How can an antibody grip a surface that mixes acidic and basic side chains with glycine-rich loops and patches of hydrocarbon? Charges need suitable partners, and polar groups stripped of water need new hydrogen bonds. That is the problem posed by this site on a bacterial Gfo/Idh/MocA family protein.

The target sequence is: MEKIKVGIIGTGFIGPTHIEAIRRLGFVEVYALAGSSQDLAEEKAAKLGIQNAYGDYREMLKNKEIQVVHNCTPNHLHFEINRDIILAGKLPLMKD

The starting antibody Fv is: VH: EVQLQQSGAELVKPGASVKLSCTASGFLLEDSIMHWVKQRPEQGLEWIGRIIGDDGLYKYDPKFQGKATITADTSSNSAYLQLSSLTSEDTAVYYCSRSDDNDAIDYWGQGTLVTVSA VL: DIQMTQSPSSLSASLGGKVTITCKASQDVSYHVAWYQHKPGKGPRLLIHYGSYSQPGIPSRFSGSGSGRDYSFSISNLEPEDIATYYCLQNYRSSTFGGGTKLEIK

Co-folded model of the target and the binder:
Amino acid sequence: MEKIKVGIIGTGFIGPTHIEAIRRLGFVEVYALAGSSQDLAEEKAAKLGIQNAYGDYREMLKNKEIQVVHNCTPNHLHFEINRDIILAGKLPLMKD
Amino acid sequence: EVQLQQSGAELVKPGASVKLSCTASGFLLEDSIMHWVKQRPEQGLEWIGRIIGDDGLYKYDPKFQGKATITADTSSNSAYLQLSSLTSEDTAVYYCSRSDDNDAIDYWGQGTLVTVSA
Amino acid sequence: DIQMTQSPSSLSASLGGKVTITCKASQDVSYHVAWYQHKPGKGPRLLIHYGSYSQPGIPSRFSGSGSGRDYSFSISNLEPEDIATYYCLQNYRSSTFGGGTKLEIK
């Protein structure tokens, strides 16, 4: 079964429990993480077992392996970021 | 409404330590990145370091390694800055501030003056 | 690690005028630059983040631009309340303030 590669924008309180829940779906790979800084993204990605880390979500959006992007950013950033996700040919999902 | 309330001014002697507090209201400290910033008299702003909630993800500017210790207590919704082995170079206003992990530092406390004097 | 070279260190300008302040990073910071206004006795105020995005409630006469290593901040239609010191901050790796620019209005 080929897994859907997901990128996450937002390095905040995305913790091991949340990542485990996504991974238990069986058809999803948490492939990339983008945050407000490279240091933060790298630290969180390493802690969460995520192989790709970006300090700029626009760089993450250039990665053709990523099909779905989970937007976990503050509300005032949602419009611009979701627009950029769509323009990159990817499906945005909002944190519930 | 987001607010950061810092502890009052400190007058301390060289060689001592001091612990400054910063209490958040209007948001949960565990959902935020807390920063500390120093400003010496008539000098610019210097970033000291940050902590992410209380999970131990600390980062310090190398100039403050061994001088500053940043901690947090989610039960009191507070962040702390401890300064050790105080010298006159530590006389400054110290600001606490916050960011979330997807945005710049957006809220600042009022600052705490620390005066190191014999 | 990343240095932010802010220019000029001081400015004097007329009411209604325009000023531009620059910051050059020692390496590419990928738009992770913010601009702050700082007045005596108060905490700094965030004006612009991620290179060019205004914070809610900030007048449109404050603007930011730039990419890579080179960032600019401008104030148009200067008002007396704009007397302050302005700082850039990079937050790509750790955080580093520029040296600041003291703005006077004559």

All structures and outcomes here are computed, with nothing measured in a lab. Binder residues carry H: for the heavy chain or L: for the light chain, and target residues have no prefix. Numbering is sequential along each chain.

What does L:N91S, in CDR-L3, do to the starting design? The variant comes out about level in the prediction and is not kept. Both side chains only graze S36 and S37. Elsewhere, L:Y53 trades its hydrogen bond to R58 for contact with L77, and L:Y31 settles against R58.

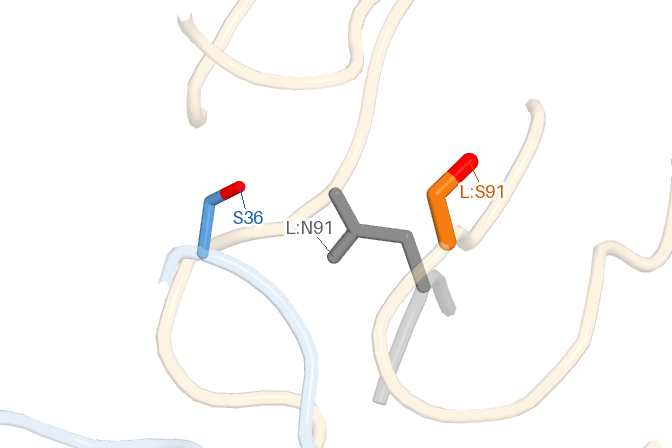
L:N91S is shown near S36, with the old side chain gray, the new one orange and the target blue. Only one of the repeated predictions is pictured each time, with dashes for its possible hydrogen bonds; the text counts only contacts that most of the models share.

How does H:D31W in CDR-H1 fare alongside L:S94R in CDR-L3? Predicted binding hardly moves, and neither change is kept. Tryptophan rests on F13 as aspartate did, and arginine preserves the backbone hydrogen bond to D39. However, H:K59 and L:R93 lose their salt bridges to D39.

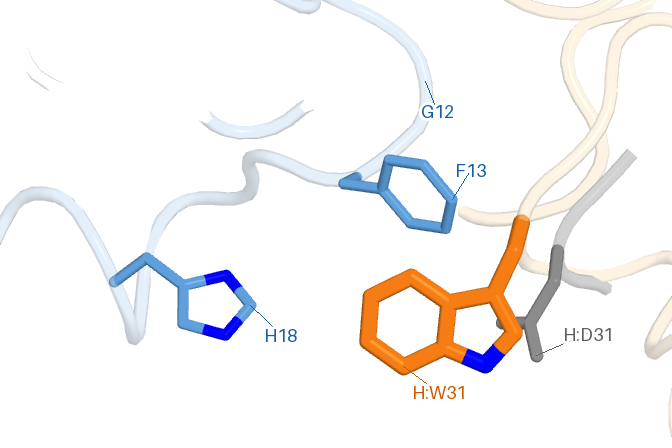
H:D31W is shown with G12, F13 and H18.

What follows from H:I52L in CDR-H2 with H:N102F in CDR-H3? This variant is expected to be a stronger binder and becomes the best design so far. Where asparagine lay against T73, phenylalanine reaches G35, S36 and a hydrophobic patch formed by I9, Y57, L77 and I81. H:L52 largely loses touch with L40. Burying the ring is a plausible benefit, though neither change is tested alone.

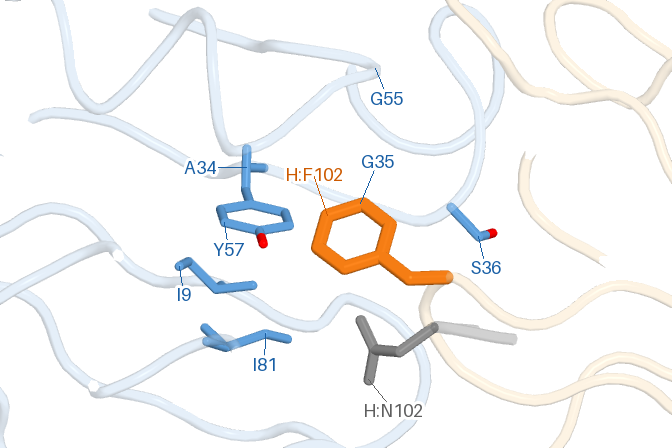
H:N102F is shown with I9, G35, S36, Y57 and I81.

What about H:D103G in CDR-H3, L:Y53R in CDR-L2 and L:Y92W in CDR-L3? Together they come out ahead in the prediction and are carried forward. L:R53 replaces a hydrogen bond to R58 with a salt bridge to E80, despite lying near R58's positive charge. L:W92 keeps the backbone hydrogen bond and packing with Q38 while extending to G55. Either could help; H:103 has no lasting contact before or after.

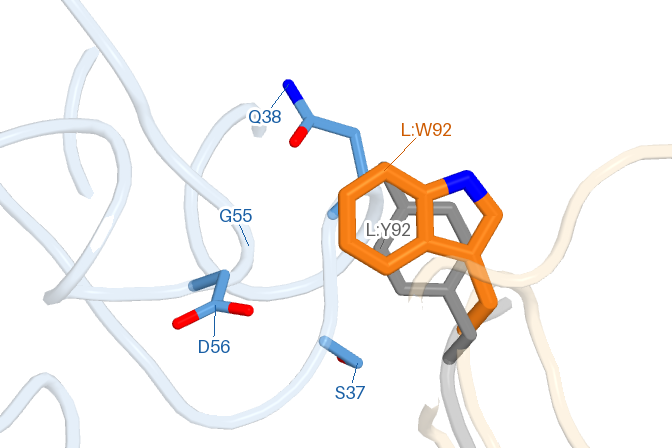
L:Y92W is shown with S37, Q38, G55 and D56.

How do H:D55E in CDR-H2 and H:F102R in CDR-H3 compare with the best design so far? The prediction is about even, so both are set aside. Glutamate maintains the salt bridges to K44 and K47. Arginine retains only L77 from phenylalanine's packing partners, which cautions against treating that ring as essential.

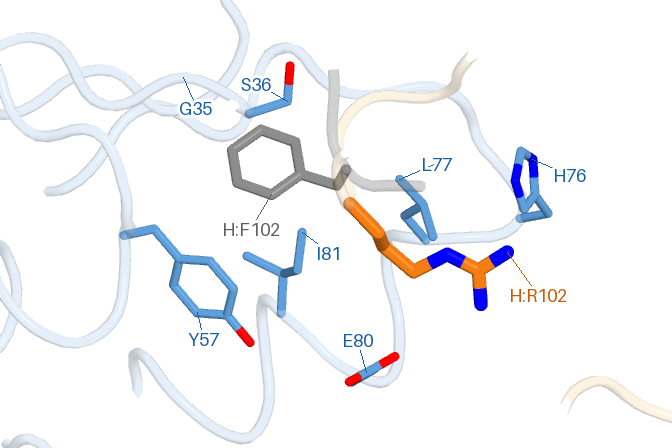
H:F102R is shown with Y57, H76, L77, E80 and I81.

What happens with L:S94D alone, in CDR-L3? The variant is expected to be a weaker binder and is dropped. The backbone hydrogen bond to D39 survives, but a carboxylate now sits beside that acidic residue, making repulsion the likely cause.

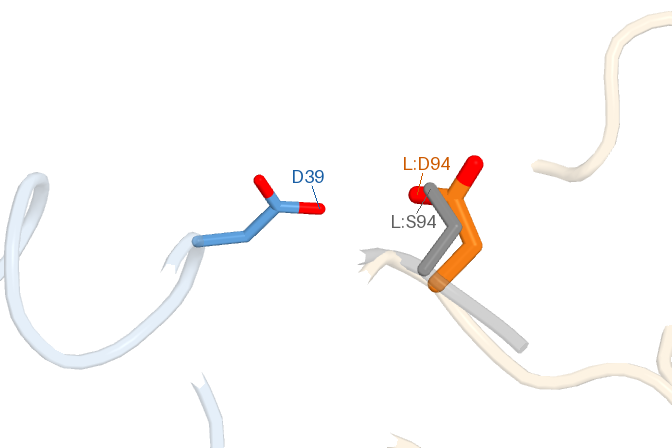
L:S94D is shown beside D39.

Where do H:D31F and H:I33Y in CDR-H1, plus H:R50N in CDR-H2, leave the design? It comes out behind in the prediction, and none is kept. H:Y33 still lies against L40, but H:F31 leaves F13, and neutral H:N50 gives up arginine's salt bridges to D39 and E43. H:D55 also loses K44, while H:K59 switches from D39 to E43. Poorer charge pairing may contribute.

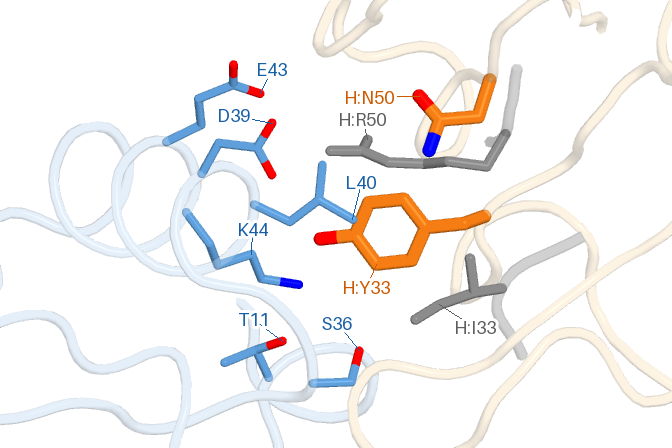
H:I33Y and H:R50N are shown with D39, L40, E43 and K44.

Does H:D54T, in CDR-H2, alter the outcome? Predicted binding is essentially unchanged, and aspartate stays. It only brushes G12 and K44, and threonine finds no lasting partner, suggesting that this position contributes little.

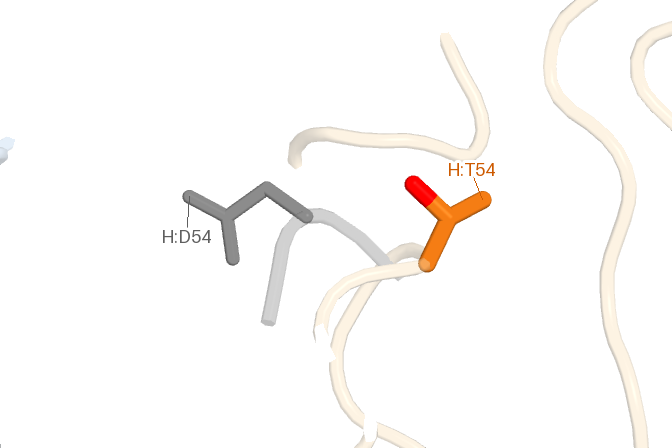
H:D54T is shown with the old binder laid onto the new pose and no target residue close enough to draw.

And H:D54N, paired with L:Y50F in CDR-L2? This variant is level in the prediction and is not adopted. H:N54 remains at the fringe. Without the hydroxyl, L:F50 loses its hydrogen bond and packing with D56 but still leans on R58, so that bond appears dispensable here.

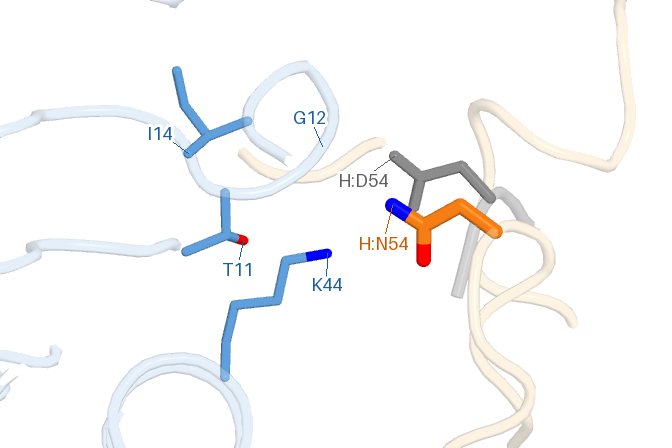
H:D54N is shown with T11, G12, I14 and K44.

What comes of H:D101F in CDR-H3 with L:H32K in CDR-L1? The pair comes out ahead in the prediction and joins the best design so far. Aspartate hydrogen-bonded to T11, G12 and S36, whereas phenylalanine nestles against I9, Y57, T73, L77 and I81. Lysine keeps histidine's contacts with G55 and D56 and adds a hydrogen bond to the S36 backbone. The gain could reflect nonpolar burial, lysine's reach, or both.

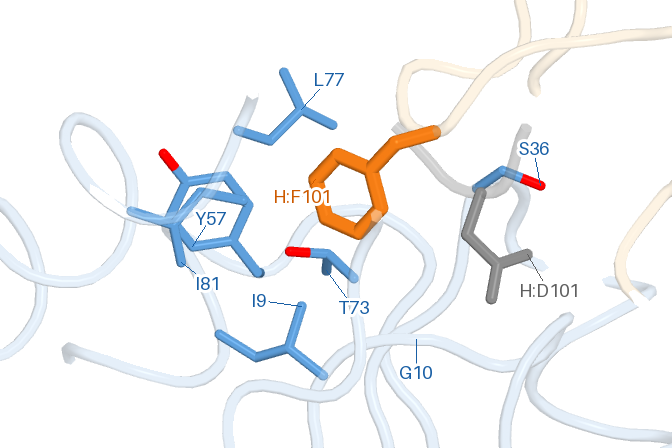
H:D101F is shown with I9, Y57, T73, L77 and I81.

What if H:F101D restores the aspartate while L:S94G and L:S95G trim CDR-L3? The prediction stays about the same, and the changes are not retained. Aspartate leaves the hydrophobic patch and regains hydrogen bonds to T11, G12 and S36. L:G94 still bonds to D39 through its backbone, and L:95 remains out of steady contact. H:101 seems to have two workable arrangements, although the glycines blur the comparison.

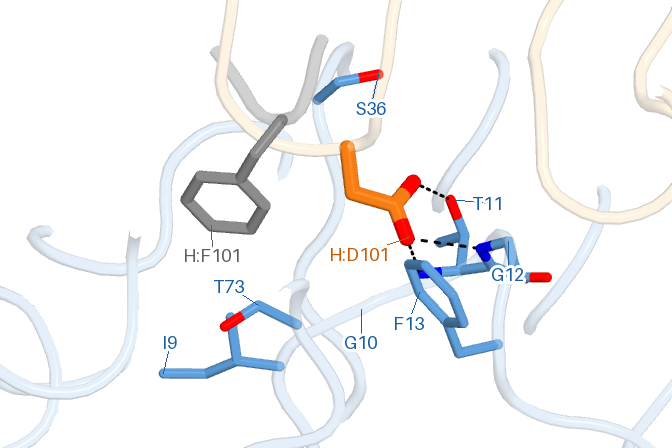
H:F101D is shown with G10, T11, G12 and S36.

How does the design respond to H:R50N and H:Y58S in CDR-H2 with L:Y50W in CDR-L2? It is expected to be a weaker binder, so all are discarded. H:N50 again forfeits the salt bridges to D39 and E43, while H:Y58 had little contact to lose. L:W50 covers D56, Y57 and R58 without tyrosine's hydrogen bonds. Both variants lacking H:R50 suffer, which implicates the arginine without isolating it.

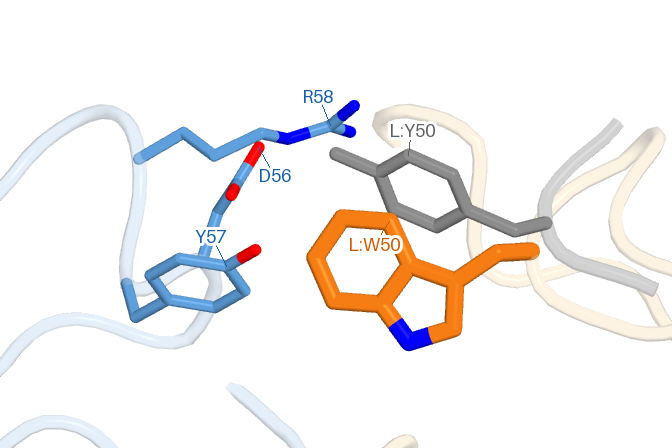
L:Y50W is shown with D56, Y57 and R58.

What is the effect of L:R93L with L:S94D, neighbors in CDR-L3? They come out behind in the prediction and are left out. Leucine still touches Q38 but cannot replace the salt bridge to E42. L:D94 again brings negative charge near D39, this time also losing the backbone hydrogen bond. Both changes seem ill suited to this acidic stretch.

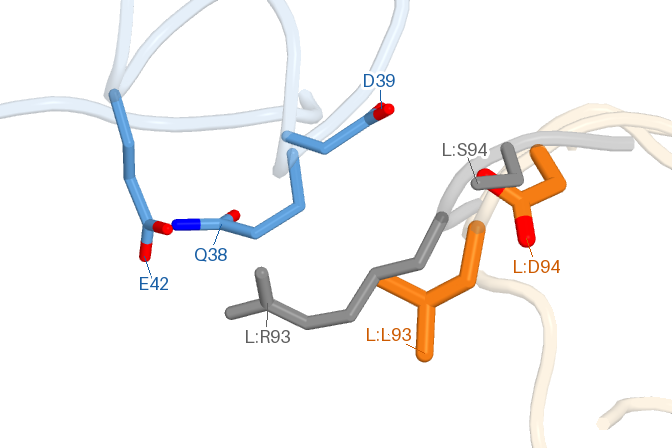
L:R93L and L:S94D are shown with Q38, D39 and E42.

What does L:N91S do when made in the best design so far? Now the variant is expected to be a stronger binder, and serine is kept. Either residue merely skims S36 and S37, so the contacts do not explain the gain. The same change was neutral earlier, suggesting that its surroundings matter.

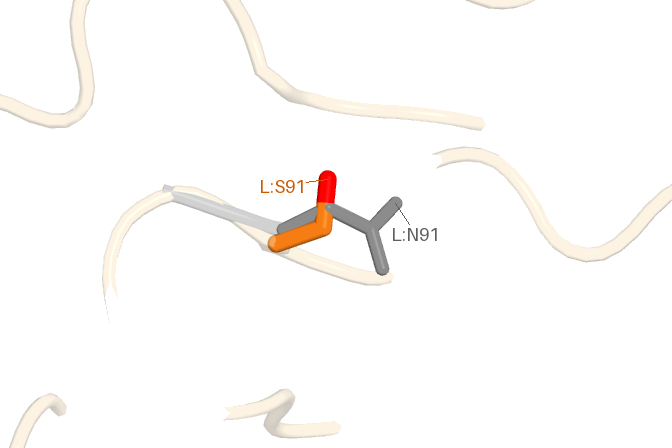
L:N91S is shown with no target residue near enough to draw.

How do H:D100T and H:F102L in CDR-H3 fare with L:W92D in CDR-L3? They come out far behind in the prediction and are rejected. H:100 stays marginal, and H:102 shifts from L77 to I9, G10, G35 and T73. L:D92 makes backbone hydrogen bonds but lacks tryptophan's packing on Q38 and G55, and L:K32 loses its bond to S36. Replacing a broad ring with an acid may be costly, but the causes cannot be separated.

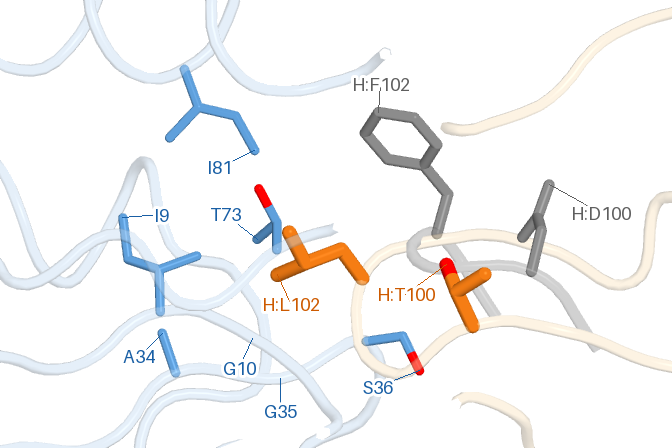
H:F102L and H:D100T are shown with I9, G10, G35, S36 and T73.

What results from H:Y58E in CDR-H2 and L:S91Y in CDR-L3? This variant is expected to be a much weaker binder and is not kept. H:58 still has no steady partner, and L:91 still only grazes S36 and S37. Elsewhere, H:D55 loses its salt bridge to K44, L:Y50 loses its hydrogen bond to R58, and H:F101 gains contacts with S36, L40 and K44. The bulky tyrosine or the new charge may disturb the fit indirectly.

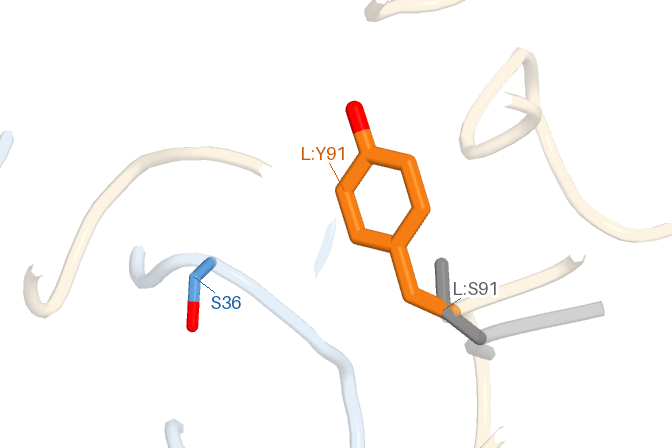
L:S91Y is shown near S36.

Where do H:L52V and H:Y58F, both in CDR-H2, land? They roughly tie with the best design so far in the prediction and are passed over. Valine meets L40 as leucine does, and H:58 stays out of steady contact, so both conservative changes appear tolerated.

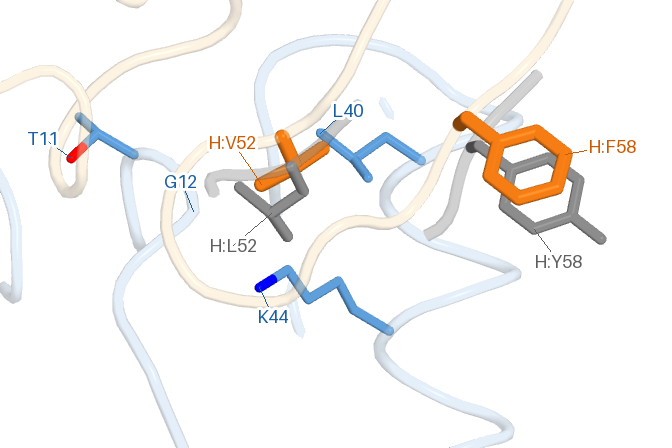
H:L52V and H:Y58F are shown with T11, G12, L40 and K44.

How does L:V33L, in CDR-L1, turn out? It comes out behind in the prediction, and valine stays. Neither residue holds a contact with the target, so the interface offers no direct explanation.

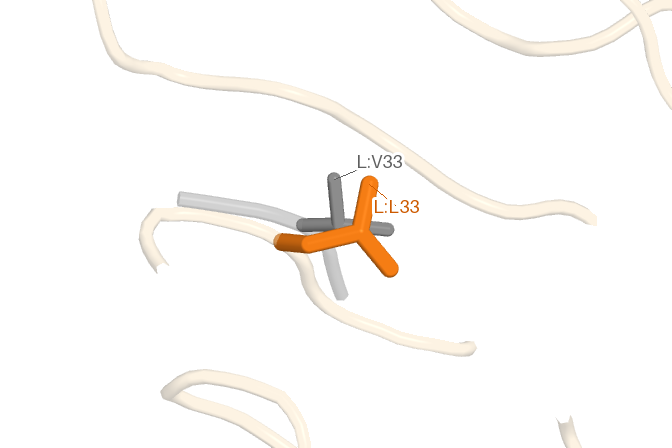
L:V33L is shown with no target residue within drawing range.

The best design overall carries H:I52L, H:D101F, H:N102F, H:D103G, L:H32K, L:Y53R, L:N91S and L:Y92W. It is expected to be a much stronger binder than the start, and its interface is predicted with confidence.

Its sequence is: VH: EVQLQQSGAELVKPGASVKLSCTASGFLLEDSIMHWVKQRPEQGLEWIGRILGDDGLYKYDPKFQGKATITADTSSNSAYLQLSSLTSEDTAVYYCSRSDFFGAIDYWGQGTLVTVSA VL: DIQMTQSPSSLSASLGGKVTITCKASQDVSYKVAWYQHKPGKGPRLLIHYGSRSQPGIPSRFSGSGSGRDYSFSISNLEPEDIATYYCLQSWRSSTFGGGTKLEIK

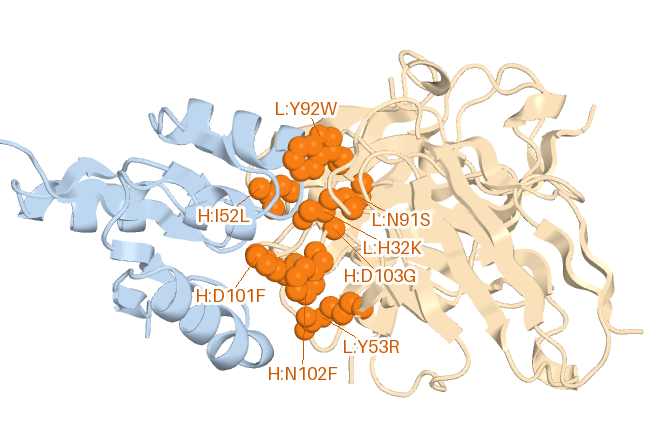
The whole final complex shows the target in pale blue, the binder in pale orange and the changed side chains as orange spheres.

The predictions favor a binder that matches the charges along the target's helices: basic H:R50, H:K59 and L:R93 facing D39, E42 and E43, an acid at H:55 facing K44 and K47, and L:R53 facing E80. Nonpolar side chains at H:33, H:52 and H:57 surround L40. In CDR-H3, H:F101 covers the patch around I9, Y57 and I81 while H:F102 touches L77, although variants with a charged residue at either position can hold level.

On the light chain, the favored set is tryptophan at L:92 over Q38 and G55, lysine at L:32 reaching the target backbone, tyrosine or phenylalanine at L:50 against R58, and a small serine at L:91. The clearest things to avoid are aspartate at L:94 and leucine at L:33. Removing H:R50, L:R93 or L:W92, or placing tyrosine at L:91, also looks unfavorable, though each is seen only alongside other changes.